# A nanobody against a mixed polar and apolar site on a glycosyl transferase

A surface that mixes charged groups with apolar patches poses a double problem: a binder must cover the apolar parts while compensating any polar group that it strips of water. The target here, a WecB/TagA/CpsF family glycosyl transferase from the Rhizobium/Agrobacterium group, presented such a site across helices, strands and loops. All structures and binding outcomes were predictions drawn from modelled interfaces, not measurements.

Target sequence: MDQRTPEMSEQAPAKQRRASVFGIEFSTWDAGRIVDAIVTEPVPAGEGLRLLVTANLDHIVQLNRNAAFKAAYDKAWLTTVDGAPVFLYARLRGLDVPGRITGADLFPEIIERLKPGIHRPLLLCSSETTAAILDEKLRALGFSEHLIVTAPPAFERNEVFGRELVSKLRENRVTHVFFGIGAPKSEIWMDKHRADLPDCYGFGFGAGLDFYAGVKSRAPVFLRKAGLEFLWRVATEPRRLARRYFITSWAFCWAVYKDLTADRR

Starting nanobody sequence: EVQLVESGGGLVQAGGSLRLSCAASGFTFVVYLAGWYRQAPGKQRVVVASIFLSGNADYPDSVKGRFTISRDNAKNTVYLQMNSLKPEDTAVYYCAKRPFGSESSDIHWGQGTQVTVSS

Modelled complex:
Amino acid sequence: MDQRTPEMSEQAPAKQRRASVFGIEFSTWDAGRIVDAIVTEPVPAGEGLRLLVTANLDHIVQLNRNAAFKAAYDKAWLTTVDGAPVFLYARLRGLDVPGRITGADLFPEIIERLKPGIHRPLLLCSSETTAAILDEKLRALGFSEHLIVTAPPAFERNEVFGRELVSKLRENRVTHVFFGIGAPKSEIWMDKHRADLPDCYGFGFGAGLDFYAGVKSRAPVFLRKAGLEFLWRVATEPRRLARRYFITSWAFCWAVYKDLTADRR
Amino acid sequence: EVQLVESGGGLVQAGGSLRLSCAASGFTFVVYLAGWYRQAPGKQRVVVASIFLSGNADYPDSVKGRFTISRDNAKNTVYLQMNSLKPEDTAVYYCAKRPFGSESSDIHWGQGTQVTVSS
Repeated sequence: MDQRTPEMSEQAPAKQRRASVFGIEFSTWDAGRIVDAIVTEPVPAGEGLRLLVTANLDHIVQLNRNAAFKAAYDKAWLTTVDGAPVFLYARLRGLDVPGRITGADLFPEIIERLKPGIHRPLLLCSSETTAAILDEKLRALGFSEHLIVTAPPAFERNEVFGRELVSKLRENRVTHVFFGIGAPKSEIWMDKHRADLPDCYGFGFGAGLDFYAGVKSRAPVFLRKAGLEFLWRVATEPRRLARRYFITSWAFCWAVYKDLTADRR
Repeated sequence: EVQLVESGGGLVQAGGSLRLSCAASGFTFVVYLAGWYRQAPGKQRVVVASIFLSGNADYPDSVKGRFTISRDNAKNTVYLQMNSLKPEDTAVYYCAKRPFGSESSDIHWGQGTQVTVSS
């Protein structure tokens, strides 16, 4: 009898010249392969959370300053390159990354391919406006048992909310949890509760949920392909984001300097 | 039986004001999140205001500055003050609570109250 079930070959990532930059091992999978895995491959029983993180310039800066965020990244299932600065640096350091893969790119492809009755998504939204819109969109995709939660302010410090969210995730056997809350809160929260979460994919897609709902505008495609989406975001939310990007850009340059001076083999 | 009952709708001239009320019966309306939603003919139901137990409120841009949500826990009631009404505000308005914790996953809706804004 053939004992070799069609074991799927592991399409192992292409070998990279360097193991990491910034102490992060980046995936070589393109977006299509990532989405296929998330949609077609259940998380194995007992494995727990498979966290996908999308590393942008701000995330790299925060990794140097926030041990809890670093701990979450170290245990991530996959790490993608998000944004032109990180992509360019990774390529200059010899990593064979396929391109920039953002949460705003991934979320529509994942949610529209999940199957009602098989997959059980939970969406943690930043506002009831987004939550109500996404609820209707999921119903239009055929979902009736999906879960929508609107996060309270400072949800990560709310122990009662945290316990109830874990309970919701387990009781409903959630297969895919999407945080529409910005980093580092989402990734730290999921890592903190990792032992209590079901076998599921977890995503900190932040504003990607708001973009899909139409609550926020995304950059035109040509800007996204040119790696200039951050300019669009600064233009549409200028005062707060402009100051943040200025400070973060200097801190990122420092992170690059430290990474370049590290003795890596 | 748990019920949410909206009141205060009606016909009003453009530029006018209305105050909607939502009273809960059969349970205490002190909930995690309460909201006001509206559905215009042929349109999807959309949120126009939400308020947490803490008093934090949120509004979409289309009504920000014109609509105000508030709550009176002693009266087990949530309110929506609507000022500077426009014809495009014409809709059926619903009060709802979004469940969390041990509650059902379904949002809990009221019956709705008609608001008509004449030009």

Residues were numbered sequentially along each chain, not by an antibody scheme. All three binding loops (CDR1, CDR2 and CDR3) met the target, as did the nanobody's framework residues Tyr37 and Val47. In each round a script made one substitution in the parent sequence, the best design up to that point.

## CDR2 and the target's proline loop

Round 1 made N56W in CDR2, where Asn56 rested against the target's Pro153. The mutant was predicted to bind far more avidly than the starting design and became the parent sequence. Trp56 kept the same partner, but its broad indole probably covered the proline ring better than a small, polar amide could.

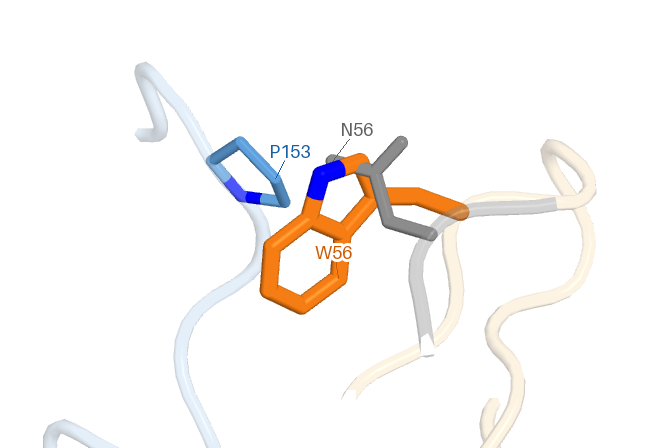
N56W beside the target's Pro153, with the old side chain in gray, the new one in orange and the target in blue. In every panel, a dashed line is a polar contact in that particular model; some don't hold up in repeat predictions, and the text doesn't count them.

Round 2 applied F52Y to a ring lying across the target's Thr150, Ala151, Pro152 and Pro153. This binder fell far short of the parent sequence in predicted binding. It could not be placed reliably on the target; perhaps the added hydroxyl found neither room nor a hydrogen-bond partner.

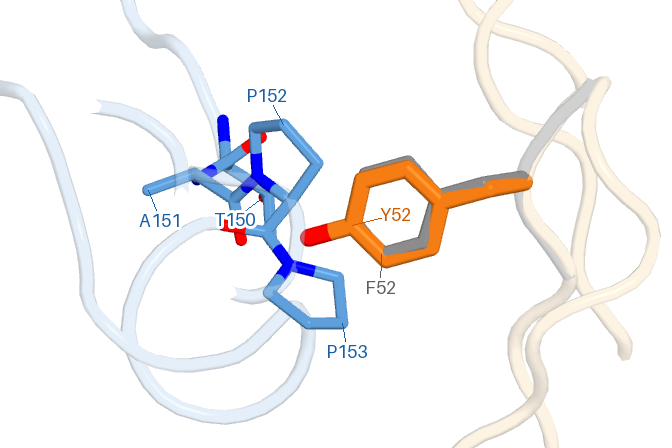
F52Y laid onto the parent's pose, with target residues Thr150 to Pro153.

In round 3, W56F exchanged the indole on the target's Pro153 for a phenyl ring. The complex showed essentially unchanged computed binding, and Trp56 was retained. Phe56 also lay against Pro153, suggesting that an aromatic face mattered more than anything peculiar to tryptophan.

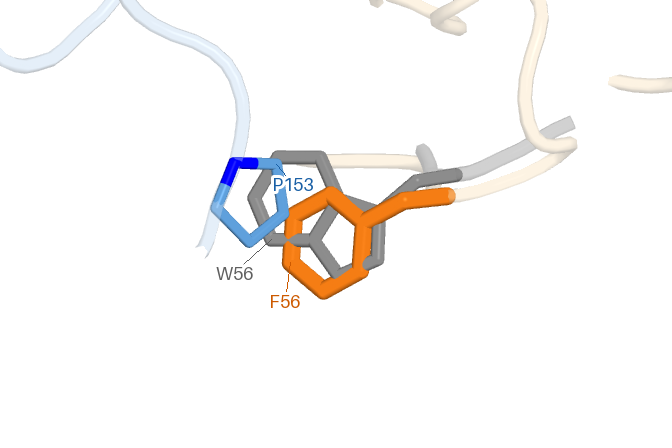
W56F next to the target's Pro153.

## CDR1, CDR3 and the target's strand and helices

Round 4 introduced G101Y in CDR3, where Gly101 only grazed the target's Lys168. The substitution was predicted to lower binding relative to the parent sequence. Tyr101 reached the target's Val160 and Glu164, but those contacts apparently did not repay the cost of fitting a side chain into the loop.

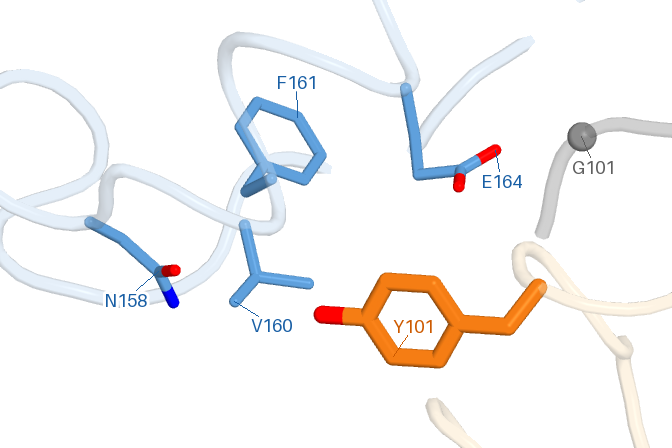
G101Y with target residues Asn158, Val160, Phe161 and Glu164, the parent laid onto the new pose.

Round 5 made Y32A in CDR1, where Tyr32 hydrogen-bonded to the backbone of the target's Thr150 and leaned on its Phe161. With alanine there, binding was expected to be far poorer. Ala32 held no steady contact and the binder shifted, suggesting that the tyrosine had helped to fix its orientation.

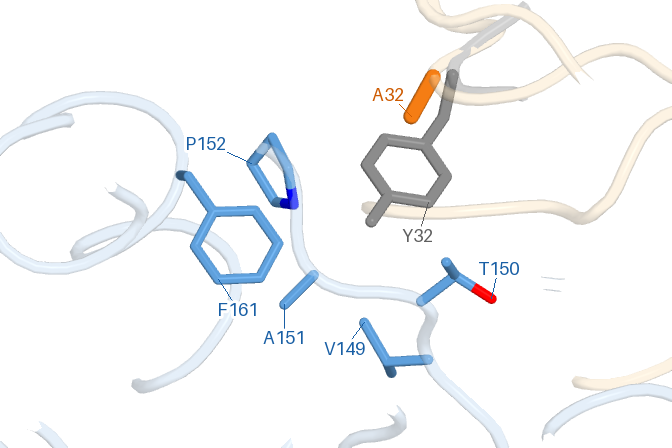
Y32A among target residues Val149 to Pro152 and Phe161.

In round 6, L33Y replaced the neighbouring leucine, which touched the target's Glu128. Predicted binding was much weaker than for the parent sequence. No dependable pose emerged, possibly because the rigid phenol did not fit the space that leucine had filled.

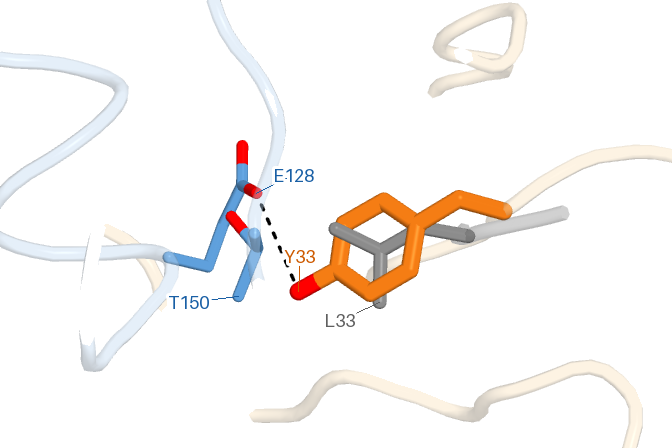
L33Y near the target's Glu128 and Thr150.

Round 7 brought R98H to CDR3, where Arg98 lay along the target's Glu128 and formed salt bridges with both it and Asp135. The mutant was expected to bind far less avidly than the parent sequence. Its placement was uncertain, but histidine, shorter and mostly neutral, would be a poor partner for these carboxylates.

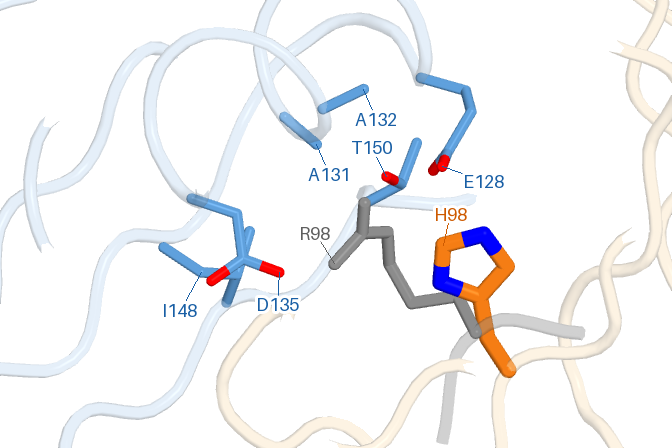
R98H laid onto the parent's pose, with target residues including Glu128 and Asp135.

Round 8 tested F100V at a ring nestled among the target's Val149, Phe161, Glu164, Leu165 and Lys168. The valine-bearing binder greatly underperformed the parent sequence in modelled binding. It had no well-defined pose; valine was probably too short to cover this patch of apolar residues and the hydrocarbon stems of charged ones.

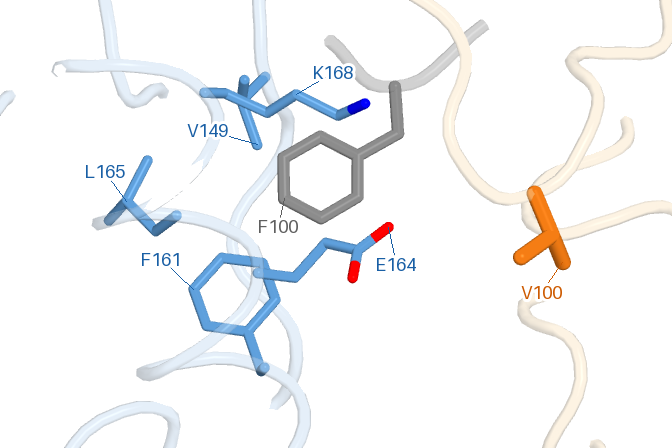
F100V laid onto the parent's pose, with the target's Val149, Phe161, Glu164, Leu165 and Lys168.

In round 9, R98S put serine in place of the arginine that paired with the target's Glu128 and Asp135. The complex showed severely impaired computed binding. No trustworthy geometry was obtained, though serine and histidine together pointed to a need for reach, positive charge or both.

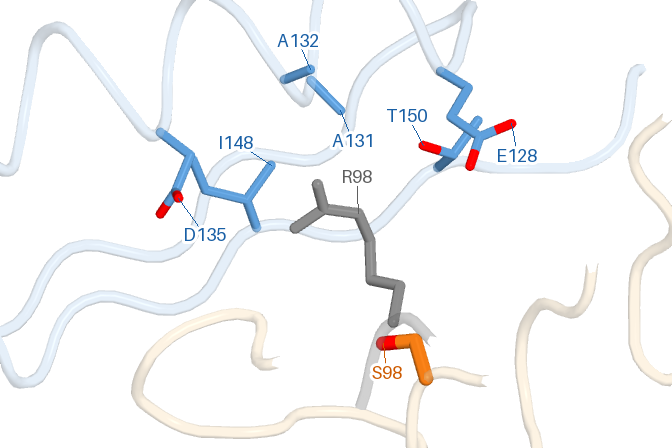
R98S with target residues including Glu128, Asp135 and Ile148.

## Contacts at the target's Pro153 and Glu128

Round 10 made W56R at the tryptophan covering the target's Pro153. Introducing arginine was predicted to lower binding sharply. The pose was left unresolved, but since phenylalanine had served and asparagine had fared worse, the proline seemed to favor an apolar ring over size alone.

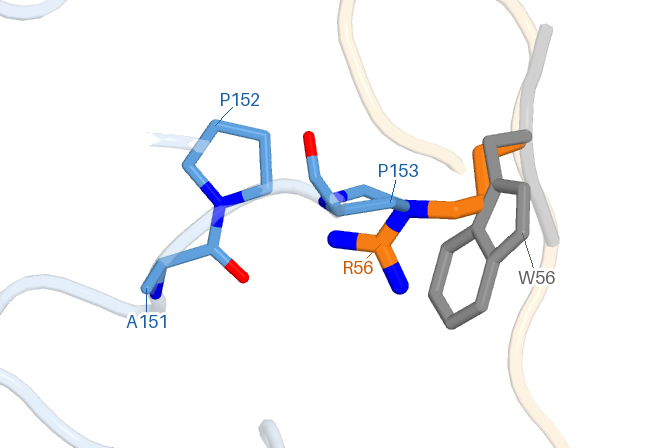
W56R laid onto the parent's pose, beside the target's Ala151, Pro152 and Pro153.

Round 11 tried L33H at the leucine adjoining the target's Glu128. With this substitution, binding was expected to be much poorer than for the parent sequence. Like tyrosine, histidine gave no reliable pose, consistent with a space better suited to an aliphatic chain than to a flat ring with polar atoms.

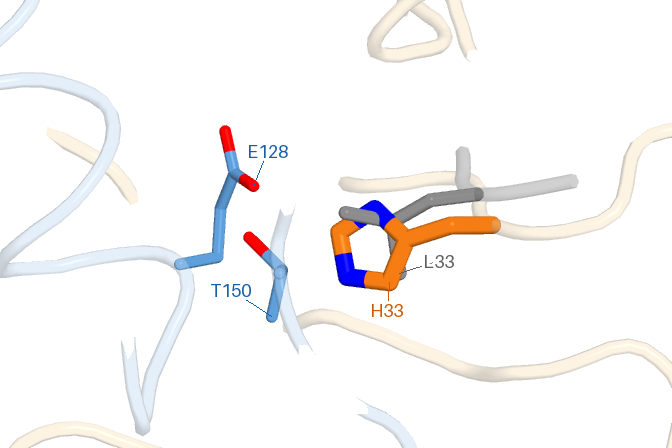
L33H near the target's Glu128 and Thr150.

In round 12, S50R changed a CDR2 serine that also abutted the target's Glu128. Modelled binding was far weaker. No convincing arrangement was found; although the charges were complementary, arginine may have been too bulky where the binder's Leu33, Tyr37, Val47 and Arg98 already surrounded the glutamate.

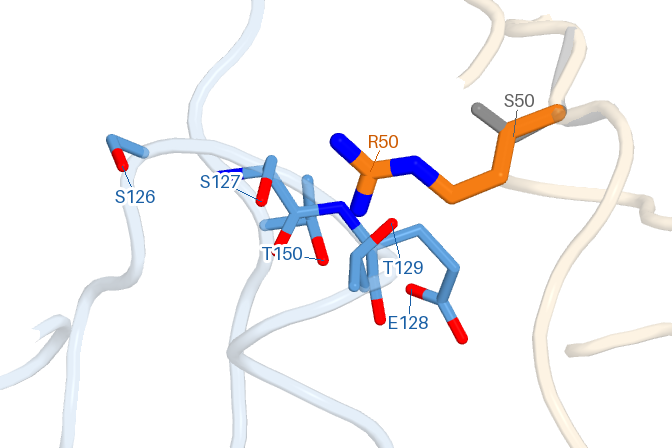
S50R laid onto the parent's pose, with target residues Ser126 to Thr129 and Thr150.

## The CDR3 loop and neighbouring CDR1

Round 13 made E103K in CDR3, where Glu103 had no lasting contact with the target. The mutant was predicted to bind far more avidly and became the parent sequence, now N56W/E103K. Lys103 lay against the target's Glu145 and formed a salt bridge with it.

Nearby, the binder's Ser102 gained a backbone-to-backbone hydrogen bond with the target's Ile148, and Ser104 gained hydrogen bonds to the target's Asp135 and Arg139. In exchange, the binder's Phe52 left Pro153, while Arg98 lost its bridge to Asp135 and its packing against Glu128, though it kept the salt bridge there. Reversing the charge probably turned repulsion into attraction and let the loop settle along the target.

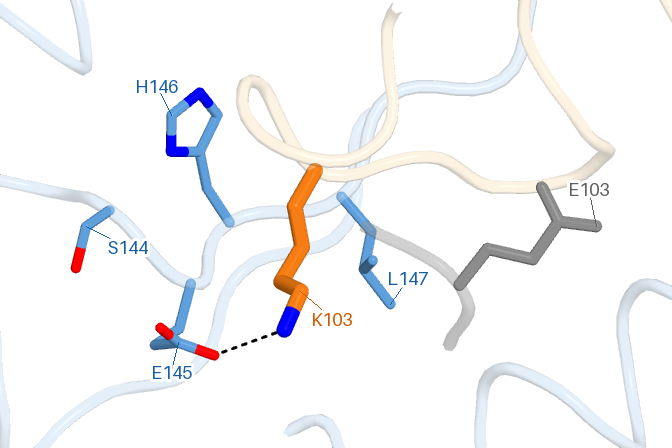
E103K with target residues Ser144 to Leu147, the earlier parent laid onto the new pose.

Round 14 applied Y32N to the tyrosine that still engaged the target's Thr150 backbone and Phe161. This binder fell far below the new parent sequence in predicted binding. Asn32 made no stable contact, presumably for lack of reach, and the binder's Arg98 regained its former contacts with Glu128 and Asp135 without making up the loss.

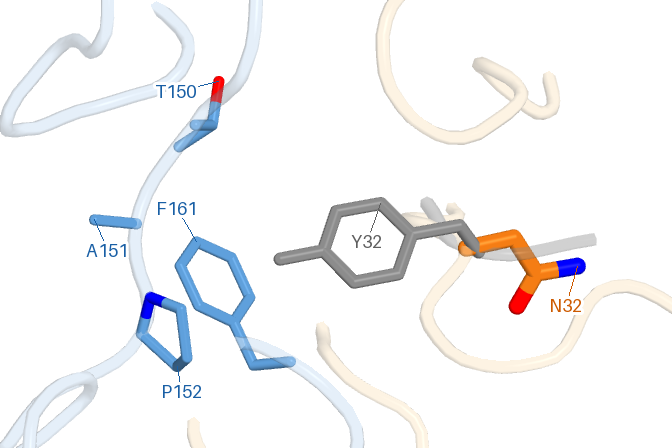
Y32N with the target's Thr150, Ala151, Pro152 and Phe161.

In round 15, Y32S replaced the same tyrosine, the partner of the target's Thr150 and Phe161. The complex showed greatly impaired modelled binding. Ser32 kept no hold on the target, and the binder's Arg98 reverted in the same way. A hydroxyl apparently did little without a ring to position it.

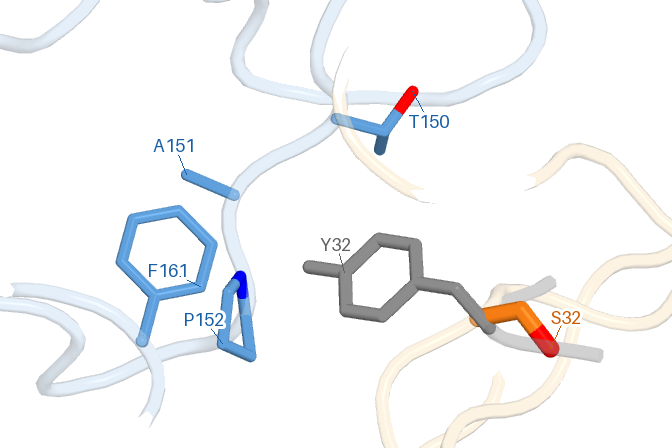
Y32S with the target's Thr150, Ala151, Pro152 and Phe161.

Round 16 made G101M at a glycine whose backbone now hydrogen-bonded to the target's Lys168. Introducing methionine was predicted to lower binding. Met101 contacted the target's Val149, Phe161, Glu164, Leu165 and Lys168, but the hydrogen bond disappeared and the binder's Phe100 lost touch with Val149, Phe161 and Leu165. The new side chain seemed to displace a better occupant of the same patch.

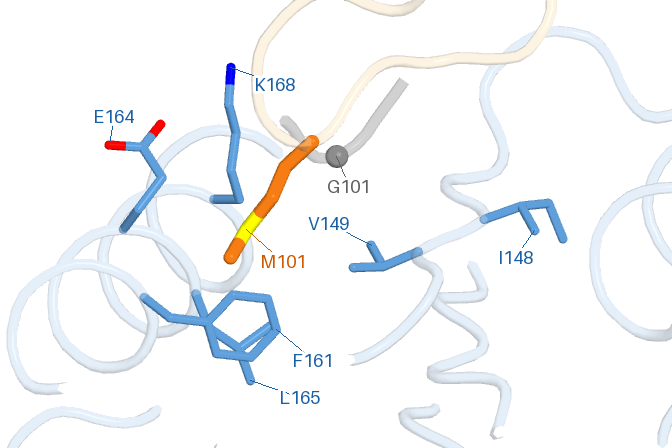
G101M among target residues including Val149, Phe161, Leu165 and Lys168.

Round 17 tested G101D at the same glycine, bonded to the target's Lys168. With aspartate, binding was expected to be far poorer than for the parent sequence. Asp101 found no steady partner, and the binder's Ser104 lost its contacts with the target's Asp135 and Arg139. Taken with tyrosine and methionine, this suggested that the loop relied on glycine's small size or backbone freedom.

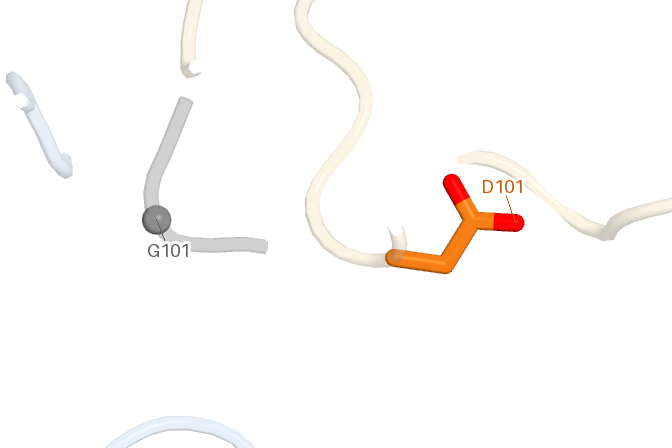
G101D, with the parent laid onto the new pose and no target residue near enough to be drawn.

## The interface as a whole

The best design overall was N56W/E103K, which had a confidently modelled interface and was predicted to bind far better than the starting nanobody.

Its sequence: EVQLVESGGGLVQAGGSLRLSCAASGFTFVVYLAGWYRQAPGKQRVVVASIFLSGWADYPDSVKGRFTISRDNAKNTVYLQMNSLKPEDTAVYYCAKRPFGSKSSDIHWGQGTQVTVSS

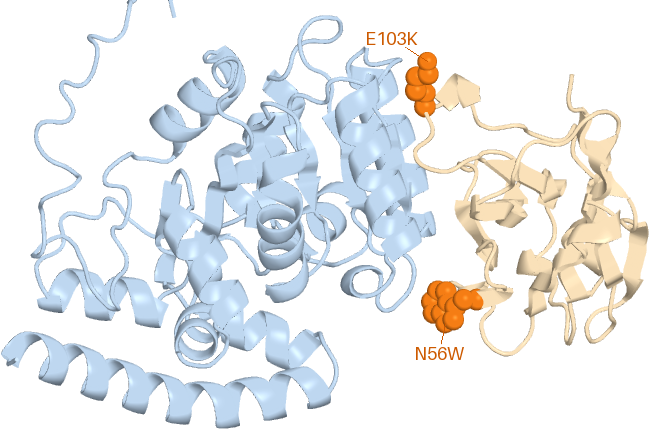
The whole final complex, with the target in pale blue, the binder in pale orange and the N56W/E103K side chains as orange spheres.

The predictions favored aromatic side chains on the target's apolar patches: Phe100 beside Val149, Phe161 and Leu165, Phe52 along Thr150 to Pro152, and tryptophan or phenylalanine at binder position 56 against Pro153. The binder's Tyr32 combined such packing with a hydrogen bond to the target's backbone. Around the target's Glu128, the preferred arrangement was an aliphatic Leu33, a small Ser50 and a long, cationic Arg98, alongside Tyr37 and Val47, which were never varied. In CDR3, the models favored Gly101 and a positive residue at position 103 facing the target's Glu145, with Ser102 and Ser104 supplying hydrogen bonds.

They disfavored shortening the binder's side chains at positions 32, 98 and 100, placing polar rings at 33, adding a hydroxyl at 52, and putting arginine at 50 or 56. Every side chain tried at 101 also lowered predicted binding, even those that made new contacts of their own.